# Side-chain changes in a minibinder for a peptidase S9 domain

Target, a peptidase S9 prolyl oligopeptidase catalytic domain-containing protein: MGGNGTYIAMTKHPELFTDVRCIVNPQPTSLRPFVENNLGWMGAADQFDAVDWLIKVNTGFSVDQLSPVEYAKNCHIPTFIIQVRNDVLSSARDVQAIFDNIPAADKKLFWIENSTRRRWDGYNYFPQHPEPMIEWFDKHMK

Starting binder: SSSFDSLLSSLLFFYASKVERLLDDPGASADDILFAFIQFLILLVPARRRARRSRRRRRGRRGRRRFRRMIRRASIFLKKYFS

Co-folded model of the target and the binder:
Amino acid sequence: MGGNGTYIAMTKHPELFTDVRCIVNPQPTSLRPFVENNLGWMGAADQFDAVDWLIKVNTGFSVDQLSPVEYAKNCHIPTFIIQVRNDVLSSARDVQAIFDNIPAADKKLFWIENSTRRRWDGYNYFPQHPEPMIEWFDKHMK
Amino acid sequence: SSSFDSLLSSLLFFYASKVERLLDDPGASADDILFAFIQFLILLVPARRRARRSRRRRRGRRGRRRFRRMIRRASIFLKKYFS
């Protein structure tokens, strides 16, 4: 979910991706805005450092060390990102940075406008509108 | 308030169960496990602070052991995956 782990996996386990011709990545989510926004809604923004500490203790990495923004620099595979622009769990600025950092020349970013519905309009976009995904795969699976 | 604390407790058990199910699912992605676990931690930290401030006793011993076990399992998996 979210595609965050894909960029980390490419960086740490590139051997798993040698036969991958292209990627469709709906709703990539940076951990920092995910944690910040959730805590903000709970009135607990002041507990970010405590949560970050527990993430580090239990994963070995801080929130920023698990960010897909830097790991995207290792993505040499054609990648199609789709994102709800006003997704309340994401930052449009961070998604743009993920996209911009991908060195693959053939990459695509599609913004879903006029929605905040991460699940219905984001993750479910390709099942509901498969033509762009089919076109993407047809292009790169020749 | 008591309503908010009940909701927070329900969400904690929901995400603990989700992490457990994902850890048991050989088809689950590491990313799904990571985000479910982080969501649990996001809820856990404020919940512990609210319980301490209200002097309210923590949930039962069975609930605490379940959370501890899930956290240990998730930590082992995630540390291995990201190492």

The site was mostly helical. Binder helix 2 lay along target L31, F34, V35, L39, M42, V51, L54 and I55, while helix 3 met target I8, N58, T59, F61 and L66. All structures and binding effects here were computed, and none was measured. Each mutant was compared with the parent sequence, the best design up to that point.

## D31S+F35S+V45Q+S75H

Binder D31 hydrogen-bonded to the backbone of target N4 and G5, and S75 to that of target N58. Binder F35 covered target N4, T29, L31 and F34, while V45 met target Q47, A50 and V51.

The mutant was predicted to be strongly deleterious and could not be placed reliably. Losing both nonpolar side chains probably contributed.

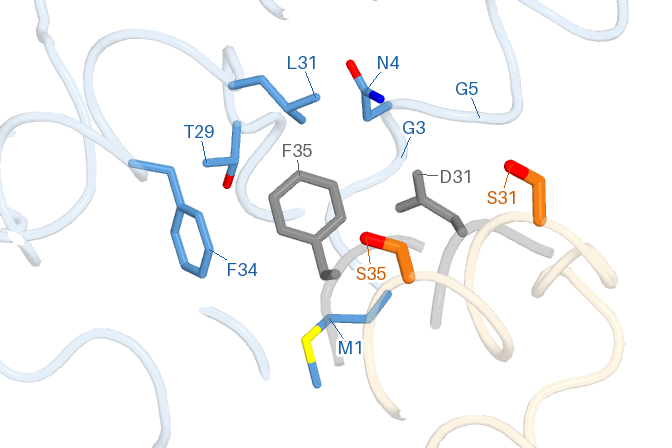
D31S+F35S overlaid on the parent's pose near target N4, L31 and F34, with old side chains gray, new ones orange and target residues blue. The close-ups each come from a single predicted structure, whose polar contacts are dashed; the text goes by what most predictions agree on, which may be fewer bonds.

## S2R+I38V+Q39E+R49H

Binder S2 had no lasting contact, I38 rested on target L31, F34 and I55, and Q39 touched target F34 and hydrogen-bonded to target N38. Binder R49 engaged target Q47 and formed a salt bridge with target D46.

These changes were computed to be favorable and entered the parent sequence. V38 kept isoleucine's partners, E39 kept only target F34, and R2 and H49 had no stable contacts. Binder L34 gained target L66. The smaller valine may have let helix 2 settle differently, although no change was isolated.

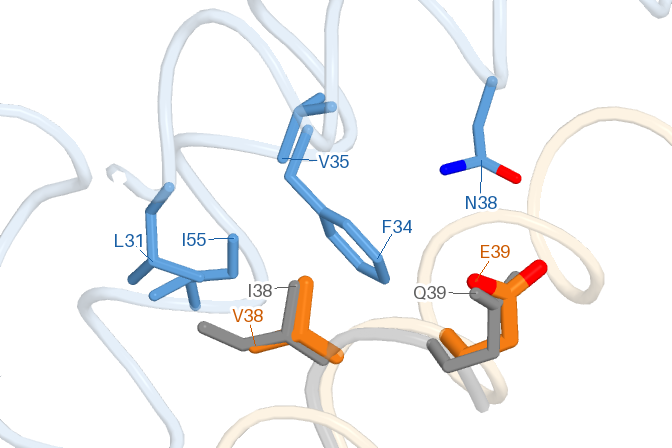
I38V+Q39E beside target L31, F34, N38 and I55.

## L41M+I42P+L78K+F82M

Binder L41 lay against target L54 and I55, I42 against target F34, V35, N38 and L39, and L78 against target T59. Binder F82 contacted target I8, F61 and L66.

The set was expected to hurt severely, leaving no dependable binding mode. Proline lacks a backbone amide hydrogen and may have distorted helix 2.

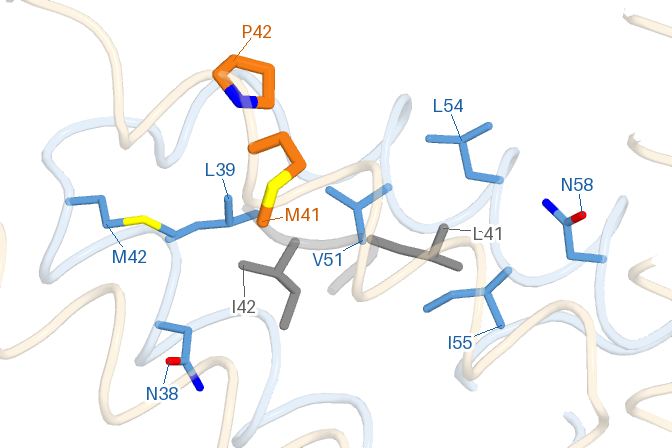
L41M+I42P overlaid on the parent's pose near target L39, L54 and I55.

## F37I+K79A+S83H

Binder F37 and K79 both touched target N58. K79 also met target T59 and hydrogen-bonded to the backbone of target V57, while S83 grazed target H13 and F61.

The prediction was unfavorable. I37 and A79 made only glancing contacts, which new packing by H83 on target F61 and by binder L41 and I71 on target N58 apparently did not offset.

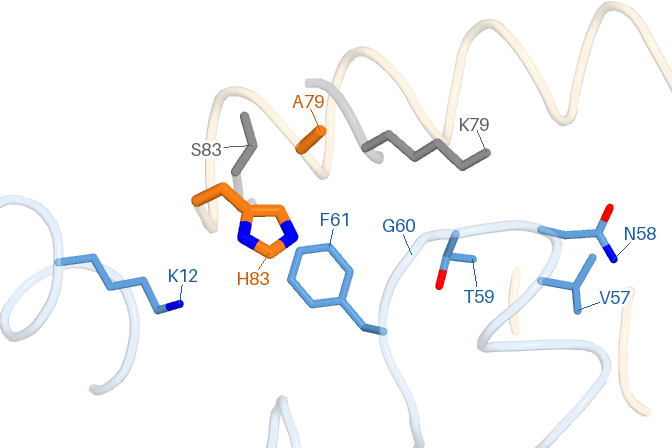
K79A+S83H near target V57, N58, T59 and F61.

## D31Q+F37N+V45H+S75N

Binder D31 bonded to the backbone of target G3, N4 and G5. Binder F37 and S75 contacted target N58, and V45 met target Q47, A50 and V51.

Computed to be highly unfavorable, this mutant had no trustworthy pose. Glutamine removed a charge suited to backbone amides, and two nonpolar contacts turned polar, so several causes were plausible.

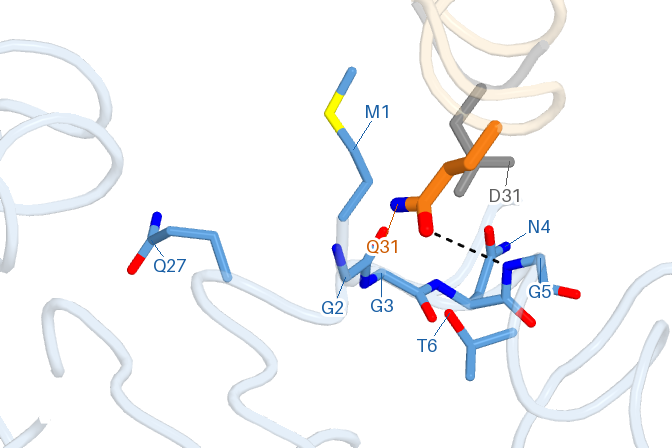
D31Q beside target G3, N4 and G5.

## D32K+L34H+V38T+K79E

Binder D32 hydrogen-bonded to the backbone of target M1, and L34 touched target L66. Binder V38 sat on target L31, F34 and I55, and K79 on target N58 and T59.

The changes were expected to hurt badly, and the binder's position became uncertain. Besides the charge reversals, histidine and threonine brought polar atoms to a hydrophobic patch, where shedding water was probably costly.

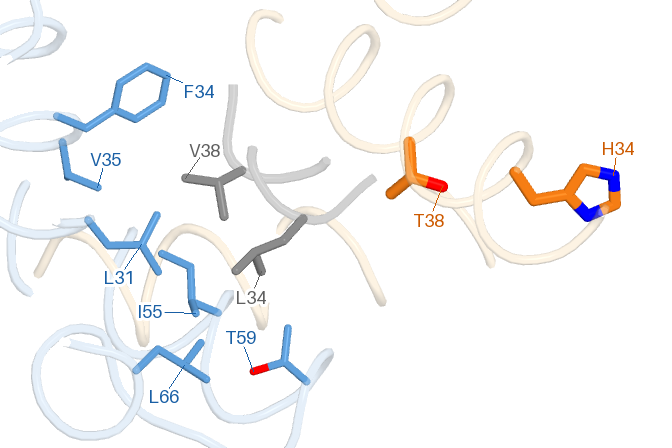
V38T+L34H overlaid on the parent's pose near target L31, F34, I55 and L66.

## L34A+F35M+F37L+E39D

Binder L34 met target L66, F37 met target N58, and E39 met target F34. Binder F35 spanned target M1, N4, T29, L31 and F34.

A strongly deleterious effect was predicted, with no convincing complex. The replacements were shorter or lacked a ring, suggesting that hydrophobicity without matching shape was insufficient.

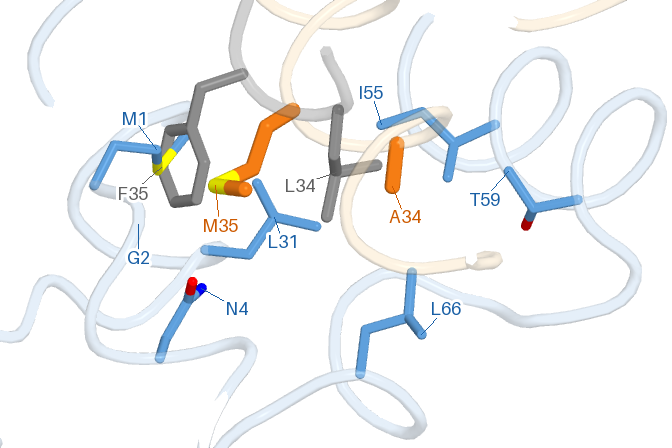
F35M+L34A near target M1, N4, L31 and L66.

## F35Y+L41T+I42L+I71A

Binder F35 and I42 flanked target F34, L41 contacted target L54 and I55, and I71 brushed target N58.

This combination was computed to be very unfavorable. Y35 kept the ring's contacts and added hydrogen bonds to the backbone of target T29 and L31. However, T41 lost target I55, L42 traded target F34 for V51, and binder L43 left target M42. The lost packing may have outweighed the new bonds.

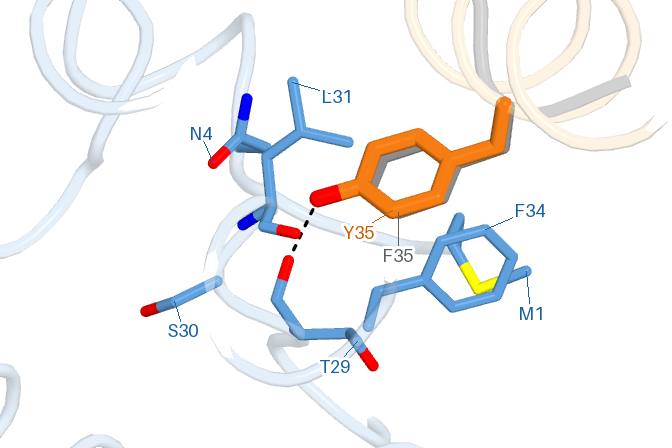
F35Y beside target T29, L31 and F34.

## L34I+F35D+I71L

Binder L34 rested on target L66, F35 covered the patch around target L31 and F34, and I71 lightly touched target N58.

The mutant was predicted to be severely deleterious and lacked a reliable pose. Two changes merely swapped isomers, making the charged aspartate facing nonpolar residues the likeliest cause.

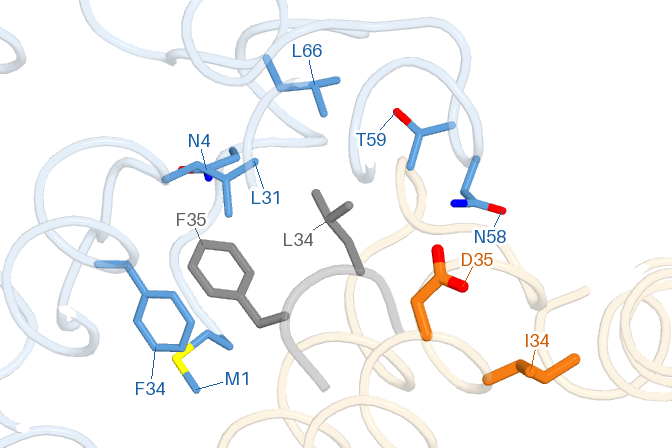
F35D+L34I overlaid on the parent's pose near target L31, F34 and L66.

## S29D+F35E+E39Q+V45A

Binder S29 had no persistent contact, F35 and E39 shared target F34, and V45 lay by target A50 and V51.

These changes were expected to hurt greatly, and no binding mode was well supported. An acid again replaced the ring at 35, while alanine probably left less surface against the target at 45.

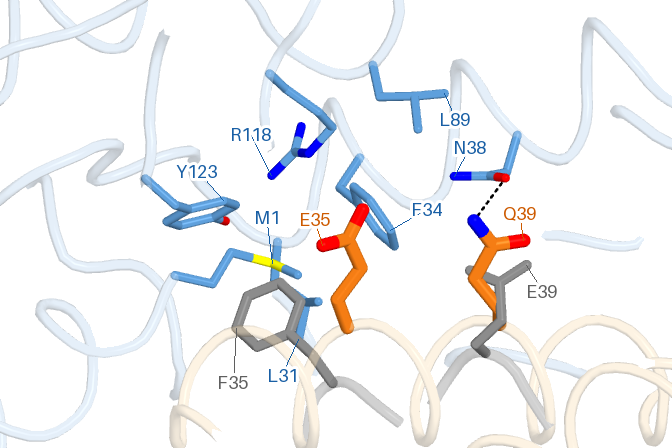
F35E+E39Q near target L31, F34 and N38.

## D31F+S75T+K79L+S83Y

Binder D31, S75 and K79 hydrogen-bonded to the target backbone at G3–G5, N58 and V57, respectively. Binder S83 skimmed target H13 and F61.

The computed effect was highly unfavorable. F31 packed on target G5 and I8, T75 on target N58 and L79 on target T59, but those hydrogen bonds disappeared. Binder F82 also lost target I8 and its backbone bond to target K12, perhaps displaced by the new ring at 31.

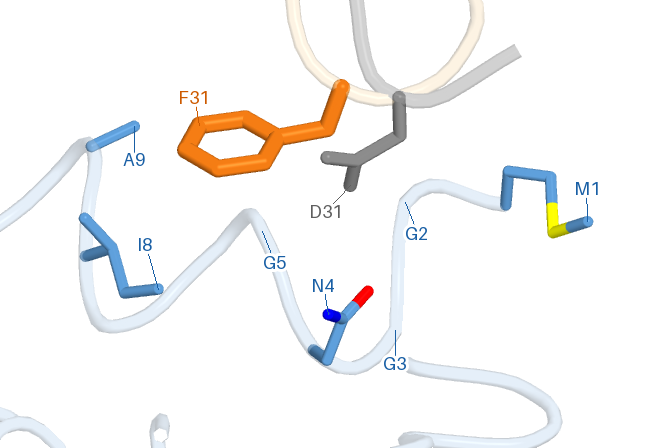
D31F beside target N4, G5 and I8.

## D31E+D32N+V45E+F82Y

Binder D31 and D32 bonded to the target's N-terminal backbone. Binder V45 touched target Q47, A50 and V51, and F82 touched target I8, F61 and L66.

The set was predicted to be deleterious. E45 and Y82 kept the same partners, but E31 bonded only to target N4, and N32 lost target M1. Weaker backbone anchoring and a charge beside target V51 were both plausible costs.

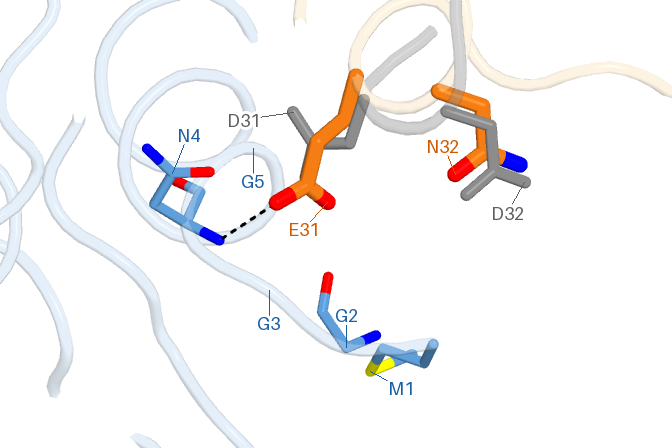
D31E+D32N near target M1, G3, N4 and G5.

## L7F+S75G+Y81A

Binder L7 and Y81 made no sustained target contact, while S75 packed against target N58 and bonded to its backbone.

The changes were expected to help and were carried into the parent sequence. F7 and A81 stayed off the interface, and G75 only grazed target N58 and T59. Binder K79 lost target V57 and N58. In exchange, binder F35 gained target G2, I71 packed on target N58, and the S83 backbone bonded to target H13. Glycine may have let helix 3 reseat, though the other changes could have acted through the fold.

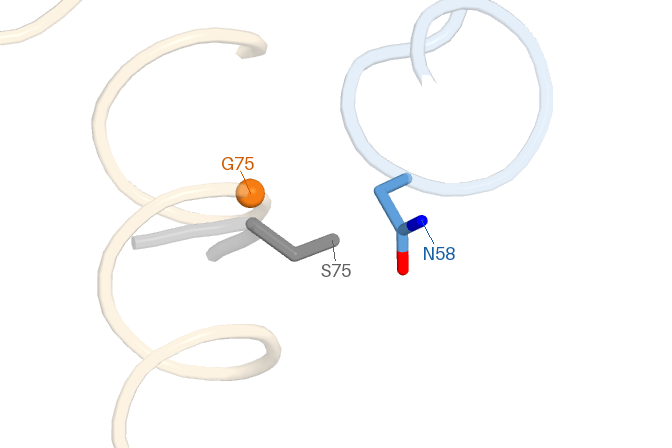
S75G beside target N58.

## E20D+L34F+F35D+G75S

Binder E20 had no regular partner, L34 touched target L31 and L66, F35 reached from target M1 to F34, and G75 brushed target N58 and T59.

Strongly unfavorable by computation, the mutant had no credible placement. Serine at 75 had supported a pose before, so suspicion fell on the aspartate at 35 or crowding at 34.

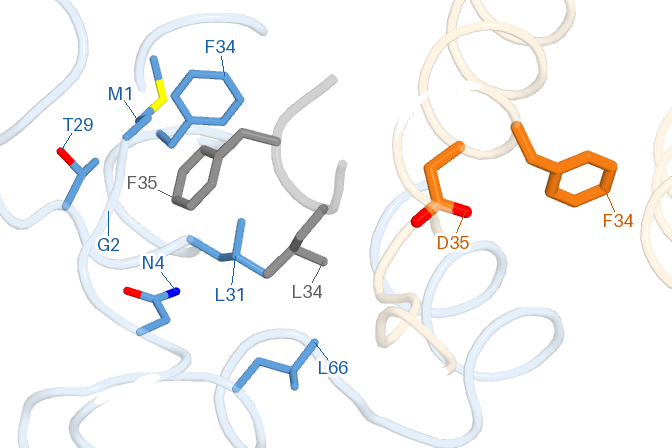
F35D+L34F overlaid on the parent's pose near target L31, F34 and L66.

## L34K+V38A+I71Q

Binder L34 and V38 shared target L31 and reached target L66 and I55, respectively. Binder I71 contacted target N58.

The prediction was severely deleterious, with the binding mode unresolved. Lysine added charge to the hydrophobic patch, and alanine was probably too small for a space that isoleucine and valine had both filled.

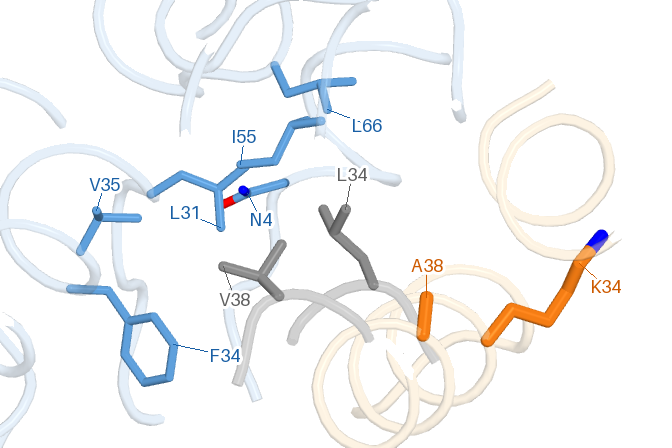
L34K+V38A overlaid on the parent's pose near target L31, I55 and L66.

## E39V+K79L+F82M

Binder E39 touched target F34, K79 touched target T59, and F82 lay among target G5, I8, F61 and L66.

This mutant was expected to hurt binding. V39 kept its partner and L79 added target F61, but M82 lost target G5 and I8, suggesting that methionine filled the space less well than a ring. Helix 2 contacts also shifted, with binder L34 losing target L31.

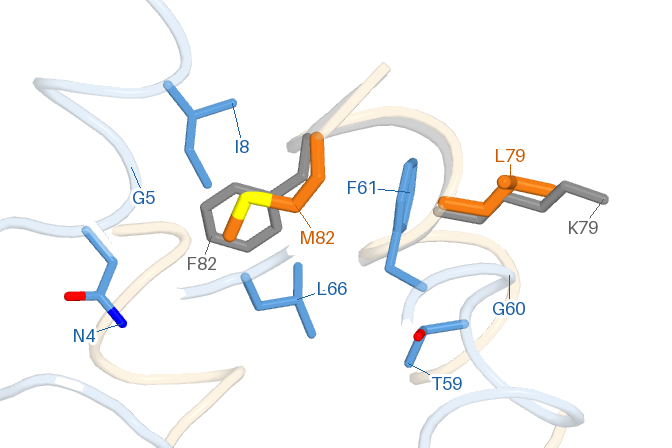
F82M+K79L near target G5, I8, F61 and L66.

## The resulting binder

The best design combined S2R+I38V+Q39E+R49H with L7F+S75G+Y81A. It was computed to be favorable relative to the start and had a confidently predicted interface, although binder K18 lay near the like-charged target R119.

Final binder: SRSFDSFLSSLLFFYASKVERLLDDPGASADDILFAFVEFLILLVPARHRARRSRRRRRGRRGRRRFRRMIRRAGIFLKKAFS

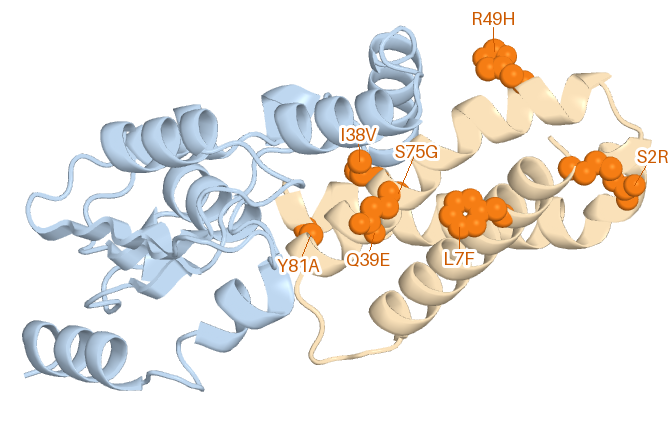
The final complex, with the target pale blue, the binder pale orange and side chains differing from the start as orange spheres.

## What the predictions favored

The predictions favored a closely fitted hydrophobic face on helix 2. Binder L34, F35 and valine or isoleucine at 38 covered the region around target L31 and F34, with L41, I42 and V45 extending toward target I55, L39 and V51. Binder D31 and D32 supplied short acidic side chains for the target's N-terminal backbone. Near target N58 and T59, the preferred residues were binder F37, I71, L78, K79 and a small residue at 75, while F82 provided a ring between target I8, F61 and L66.

The changes to avoid were polar or charged residues on the hydrophobic face, cuts to alanine there, and proline within helix 2. Every mutant altering binder 34 or 35 was predicted to be much worse, whereas the R49 salt bridge and S75 hydrogen bond appeared dispensable. Because changes always came in groups, each single-position preference remained an inference.